The target was venom toxin OcyC11-like isoform X1 from Amphibalanus amphitrite.

Target sequence, possibly a single domain: MAAHRCCTGPLPLLLLGLLLSWVPLCHGAAWTRPATVHPGREGECYVSEDDVDVPGGIYLKPGQDYYRSPAACEVFKCRESSRGLELSFSSCGVLIPSEGCTLVSDDSVNYPHCCPEIRCTGSRRC

Starting nanobody, numbered sequentially rather than by an antibody scheme: DVQLVESGGGLVQPGGSLRLSCAASESSFSPYQMAWYRQGPGEQRELVAVIGIDGSTQYADSVKGRFTISRDNAKNMVYLLMSNLRPEDTAVYYCNRYHRRPWGQGTQVTVSS

Modelled complex:
């Protein structure tokens, strides 16, 4: 019986029942920061070329989302908050398949549906 | 235009060590999960090591205890220190943001006596 390390996640069911095998959930990288704002485009979130692989970068209005599929399974979101205009980023949790398993994904859809899942023959692994 | 440039590969004897480097621009690096992948002859590309934005690390079972991923956010660099190298570690090694399509040229590592 082999146990493999995975990201941990909140699984209240493990607390309710039994001393079960660890079944952690992986969480993706995410952050929020104050938006970079350029002169002449005040009130919009600037997202640099380095962040999105678009020459010159992009500008997002408050409430606008930018999904990176199929090049990456990621999303940038521009929102106003009590602290001002903010840019946030979300991406998939890291999965490293064990022997006998592969990563499968559908890159044609938007985050989070493009995130990879582990597919194994006859066993569940992280 | 984000360009990840891998370097540091070469020919090394079994049991040897190499350090791979990955250079990226400042803004594409610090807030992202970064990874090393490898592709051996006739093999699919596989994930080898990941370093999170918080510095946490994860490794494939085949390299655990022998490889160390690290990052220097001030220099926008990611490293893979490879120790106790084996012939099965022979591959082209790639650095990339986790689950991103554009791949660099990679750097060849050959472990042979």
């Amino acid at each position: 019986m082999a146990a493999h390390r995975c990201c941990t996640g909140p699984l209240p069911l493990l607390l309710l029942g039994l001393l079960l095998s660890w079944v952690p959930l992986c969480h993706g990288a995410a952050w929020t920061r104050p938006a970079t704002v350029h002169p002449g485009r005040e009130g919009e979130c600037y997202v640099s070329e380095d962040d999105v692989d678009v020459p010159g970068g992009i500008y997002l209005k408050p409430g606008q989302d930018y999904y990176r599929s199929p090049a990456a399974c990621e999303v940038f979101k521009c929102r106003e908050s009590s602290r001002g205009l903010e840019l946030s980023f979300s991406s998939c949790g890291v999965l490293i398949p064990s022997e006998g398993c592969t990563l499968v994904s559908d890159d044609s859809v938007n985050y989070p549906h493009c995130c990879p899942e582990i597919r194994c023959t006859g066993s569940r692994r992280c | 235009d984000v360009q990840l440039v891998e370097s540091g590969g070469g020919l090394v004897q079994p049991g040897g060590s190499l350090r791979l480097s990955c250079a990226a621009s400042e803004s594409s690096f610090s807030p992202y999960q970064m990874a090393w992948y490898r592709q051996g002859p006739g093999e699919q590309r596989e994930l080898v090591a990941v370093i999170g934005i918080d510095g946490s690390t994860q490794y494939a079972d085949s390299v655990k205890g022998r490889f160390t991923i690290s990052r220097d956010n001030a220099k926008n660099m990611v490293y893979l220190l490879m120790s106790n190298l084996r012939p099965e570690d022979t591959a082209v090694y790639y650095c990339n943001r986790y689950h991103r399509r554009p791949w660099g040229q990679g750097t060849q590592v050959t472990v042979s006596s």

However believable, the structures and binding effects described here were computed, not measured.

The first step substituted Y32→F in the nanobody's CDR1, and the variant came out behind in the prediction. Y32 had rested against the target's W31, F76 and F89 while hydrogen-bonding to its D51. Phenylalanine kept the ring but lacked the hydroxyl, and the complex could no longer be modelled reliably, suggesting that the bond to D51 helped position the loop.

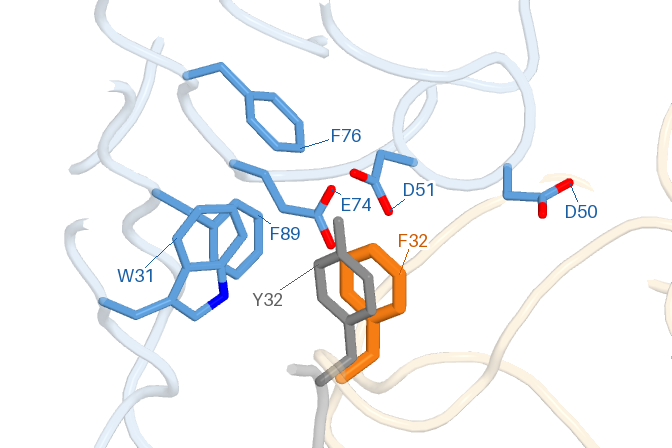
Y32→F near target W31, D51, F76 and F89, with the old side chain gray, the new one orange and target residues blue. Each close-up shows one of several predicted models, with close polar atoms joined by dashes; the text goes by what most predictions agree on, which may be fewer bonds.

Pairing Y32→H with Y98→G in CDR3 gave a far poorer predicted binder than the start. Y98 had touched the target's V94 and hydrogen-bonded to the backbone of its L95. Glycine removed that side chain, while histidine offered the target's aromatic patch a smaller, more polar ring. No dependable binding arrangement emerged, and either substitution could have been responsible.

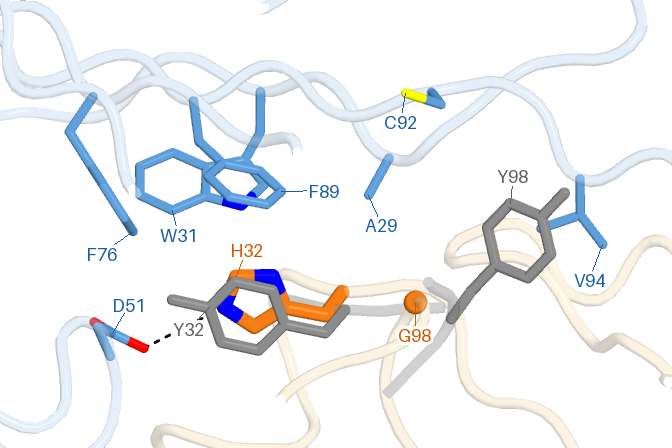
Y32→H and Y98→G with target W31, D51, F76, F89 and V94.

Y59→R, in CDR2, was inferior by the score. The tyrosine had only grazed the target's I96, and arginine found no lasting partner. A charge may have been unwelcome beside this hydrophobic residue, but so faint a contact explained little.

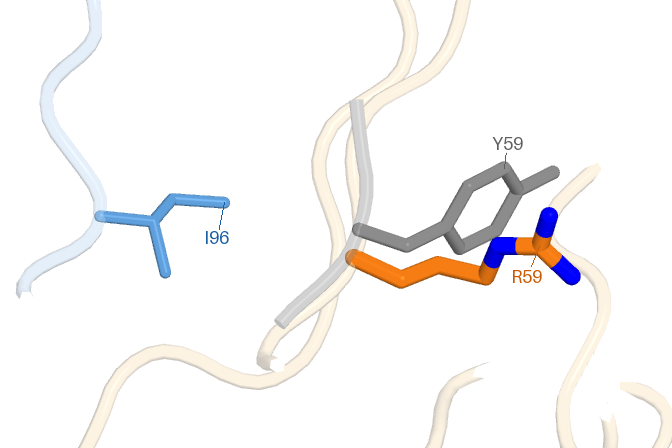
Y59→R beside target I96.

Next came Y98→F, which fell behind the starting design in the prediction. Phenylalanine could in principle still cover the target's V94, but had no hydroxyl to offer the backbone of L95. The nanobody's placement became uncertain, hinting that the ring alone was not enough.

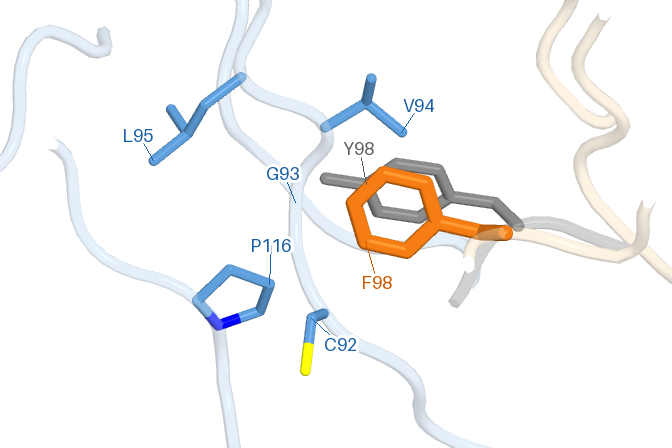
Y98→F with target G93, V94, L95 and P116.

S27→V in CDR1 and R97→E in CDR3 together made a much poorer predicted binder. S27 had lain against the target's D50. R97 had formed a salt bridge with the target's E74 and a hydrogen bond to the backbone of D51, despite the nearby positive charge of target R68. The variant could not be placed with confidence. Putting a glutamate among acidic residues was a likely cause, although the valine's share was unknown.

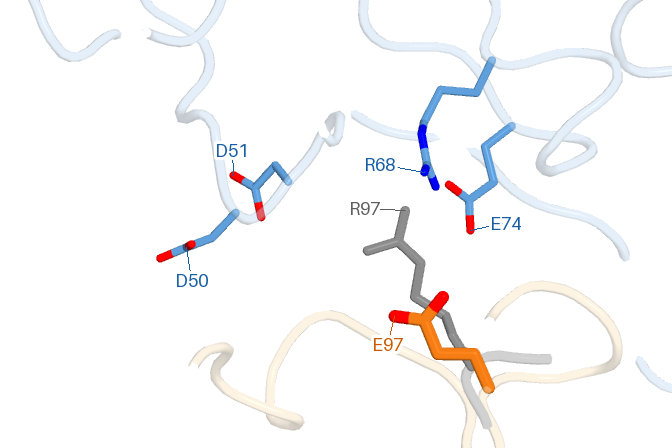
R97→E among target D50, D51, R68 and E74.

With P31→M in CDR1, the nanobody came out ahead in the prediction. Proline and methionine both leaned on the target's W31 and hydrogen-bonded to it through their own backbone, so no new partner accounted for the gain. The longer, flexible side chain may have fitted the tryptophan more closely, or removing proline may have relaxed the loop. This variant became the working design.

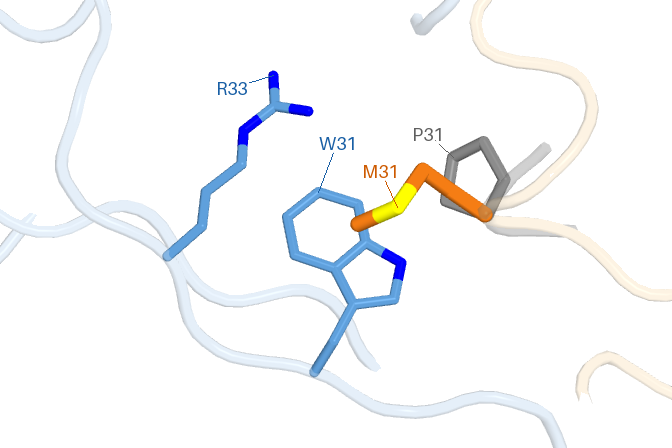
Nanobody substitution P31→M beside target W31 and R33.

R97→Y, made on that background, was far inferior by the score. Tyrosine could not reproduce arginine's salt bridge to the target's E74, and no trustworthy complex remained in which to look for the bond to D51. Since this substitution stood alone, it showed that replacing R97 could be very costly even without reversing the charge.

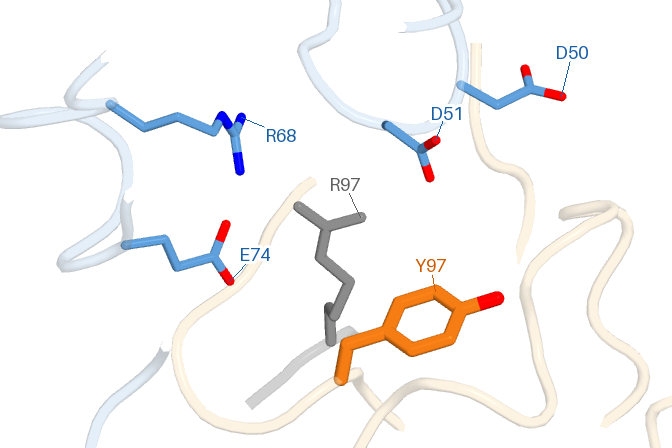
R97→Y with target D50, D51, R68 and E74.

The following step combined S27→P with M31→V and finished far behind in the prediction. Valine preserved both the backbone hydrogen bond and the contact with the target's W31. However, proline gave up serine's light touch on target D50, and the nanobody's Y32 lost contact with W31. A rigid proline or a branched valine might have distorted CDR1, but their effects could not be separated.

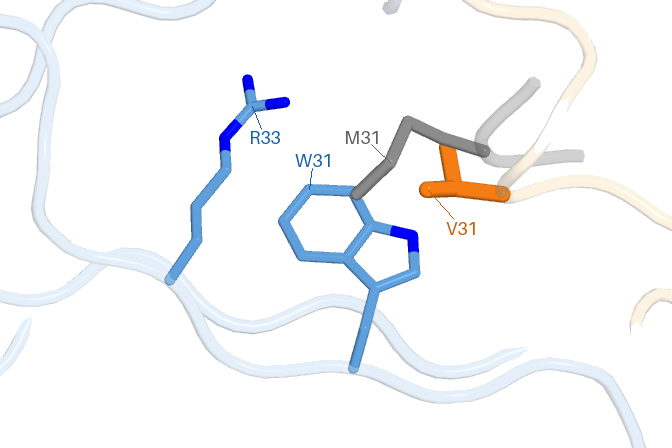
Nanobody substitution M31→V next to target W31 and R33.

In CDR3, R100→Y with R101→K yielded a poorer predicted binder. Lysine retained R101's backbone bond to the target's A71 and its salt bridge to D107. Tyrosine stayed against target A72 but shed both the salt bridge to D53 and the repulsion from R68. Elsewhere, nanobody Y32 and H99 parted from target W31 and C73, respectively. Because lysine conserved so much, the aromatic ring was the likelier problem.

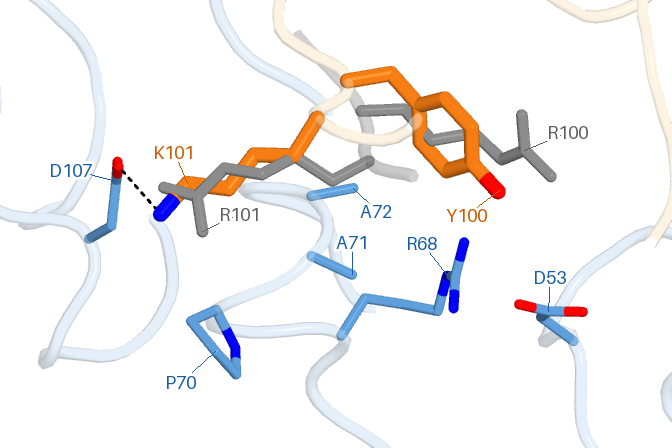
R100→Y and R101→K near target D53, R68, A71, A72 and D107.

M31→L together with R97→T proved greatly inferior by the score, and the model settled on no convincing arrangement. Leucine was a chemically modest replacement for the methionine on the target's W31, whereas threonine had neither the reach nor the charge for a salt bridge to target E74. Given the result of R97→Y, losing the arginine probably dominated.

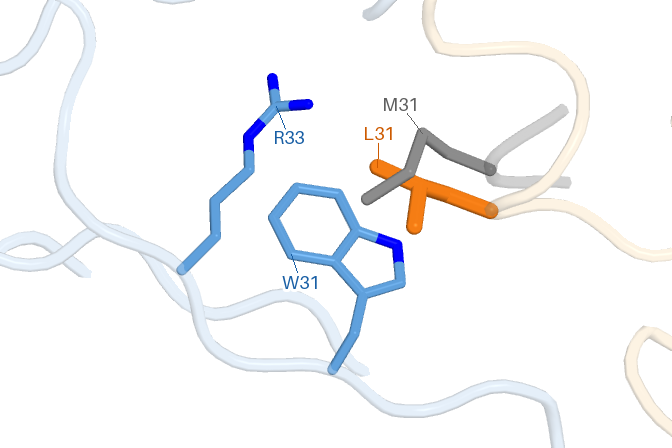
Nanobody substitution M31→L alongside target W31 and R33.

Y59→S came out about level in the prediction and was not kept. Serine brushed the target's I96 much as tyrosine had, suggesting that the ring was dispensable and that the earlier setback here arose from arginine itself. The nanobody's Y98 also lost its hydrogen bond to target L95, a reason not to attribute the Y98→F result wholly to that bond.

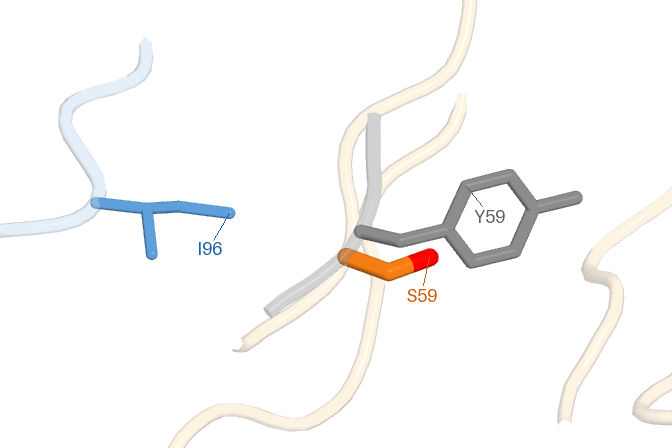
Y59→S near target I96.

Substituting Y32→P produced a far poorer predicted binder, with no reliably modelled interface. In the working design, Y32 had contacted the target's W31 and F89 and bonded to D51. Proline supplied neither an aromatic ring nor a hydroxyl, and it may also have bent the loop unfavorably.

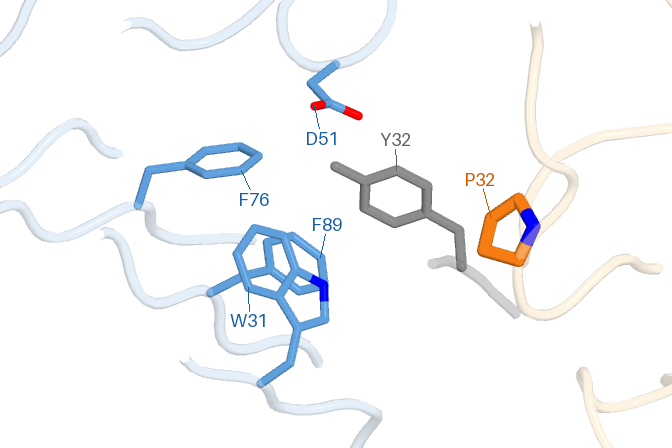
Y32→P with target W31, D51, F76 and F89.

Q33→N in CDR1 and R100→S in CDR3 were jointly superior by the score. Asparagine stayed on the target's A29 but gave up glutamine's contact with G28 and hydrogen bond to the C92 backbone. Serine lost the salt bridge to target D53 and the contact with A72, yet hydrogen-bonded to R68, which had previously faced a like charge. Meanwhile, nanobody V50 and Q58 gained contact with target I96, and nanobody H99 left target C73. Relief of repulsion and closer hydrophobic packing plausibly outweighed the losses, though neither substitution could be credited alone. Both joined M31 in the working design.

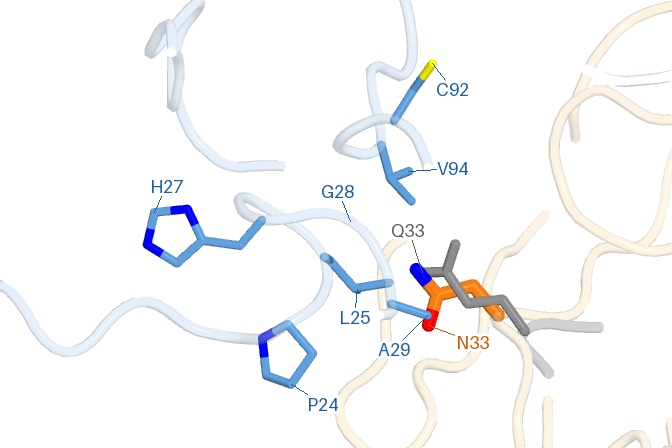
Q33→N near target G28, A29, C92 and V94.

R97→N combined with H99→W landed far behind this new working design in the prediction. H99 had been hydrogen-bonding to the target's D107 and touching P116, and tryptophan may have been too large there. Asparagine also removed the charge that paired with target E74. As with every earlier replacement of R97, the binding geometry was left in doubt, so the step said little about tryptophan itself.

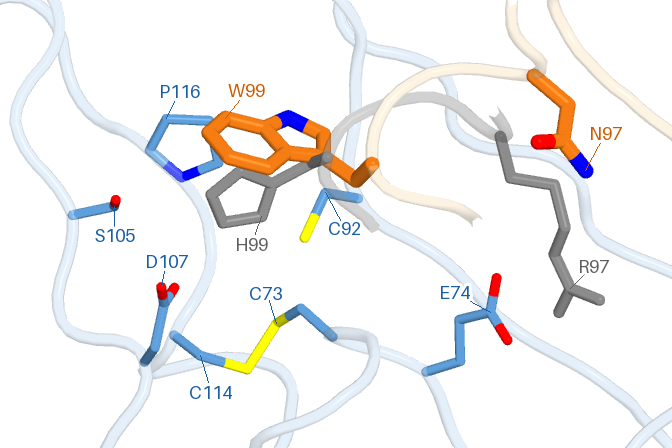
R97→N and H99→W with target C73, E74, D107 and P116.

On its own, S100→W was far inferior by the score. Serine's hydrogen bond to the target's R68 gave way to glancing contacts with R68, A71 and A72, and the nanobody's R101 lost its bond to the backbone of target P70. Together with the earlier tyrosine variant, this suggested that position 100 accommodated bulky rings poorly.

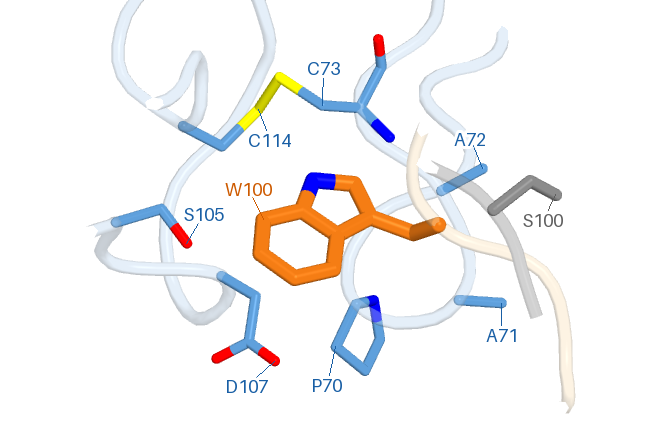
S100→W beside target P70, A71, A72 and C73.

R101→K, this time alone, gave an essentially equivalent predicted binder, so arginine stayed. Both residues made a backbone-to-backbone hydrogen bond with the target's A71. Lysine exchanged the bond to target P70 for packing against A71 and a bond from its own backbone to R68, while nanobody D61 reached the backbone of target E99. The reliance on main-chain bonding may explain why either basic residue served.

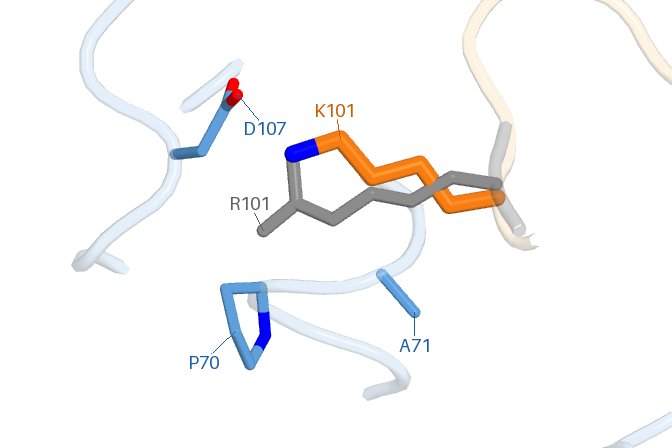
R101→K with target P70, A71 and D107.

H99→L in CDR3 moved the nanobody ahead in the prediction and was kept. Leucine surrendered histidine's hydrogen bond to the target's D107, remained against P116 and added contact with L103. Nanobody D61 also bonded to the backbone of target E99, but that had happened in the previous step without benefit. The likelier explanation was a better match between an aliphatic side chain and a nonpolar patch.

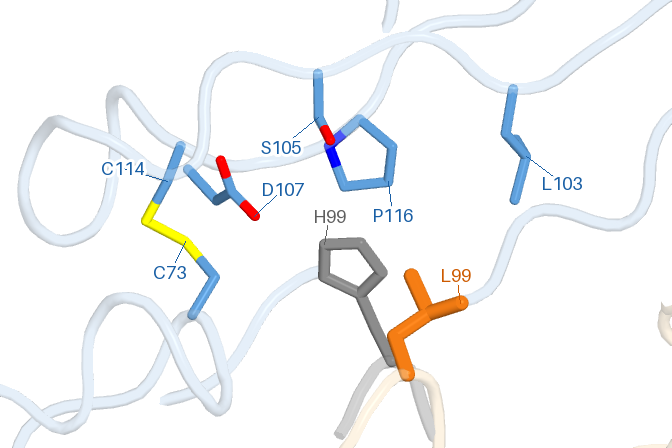
H99→L among target C73, L103, D107 and P116.

The best design overall carried P31→M, Q33→N, H99→L and R100→S. It was a far better predicted binder than the start, and its interface was modelled with confidence.

Final sequence: DVQLVESGGGLVQPGGSLRLSCAASESSFSMYNMAWYRQGPGEQRELVAVIGIDGSTQYADSVKGRFTISRDNAKNMVYLLMSNLRPEDTAVYYCNRYLSRPWGQGTQVTVSS

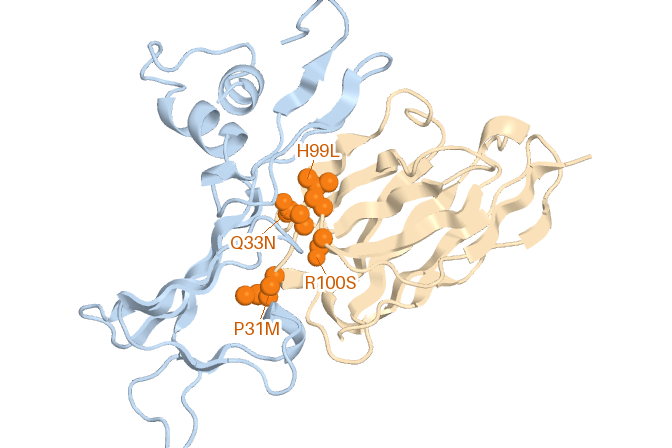
The whole final complex, with the target pale blue, the nanobody pale orange and side chains that differ from the start as orange spheres.

Taken together, the predictions favored a binder anchored by R97, which paired with the target's E74 and bonded to the D51 backbone, and by Y32, whose ring met target W31, F76 and F89 while its hydroxyl reached D51. Tyrosine was also preferred at binder position 98, beside target V94 and L95. Binder L47, V50 and Q58 covered the hydrophobic stretch at target V94 and I96, although they were never varied.

Around those anchors, the predictions favored methionine at binder position 31 against the target's tryptophan, and leucine at 99 against target L103 and P116. They also favored a small, polar serine at 100 facing target R68, in company with asparagine at 33. Binder position 101 accepted either arginine or lysine, and 59 either tyrosine or serine. The changes they disfavored in the binder were replacing Y32, R97 or Y98, placing a large aromatic residue at 100 or arginine at 59, and combining proline at 27 with valine at 31.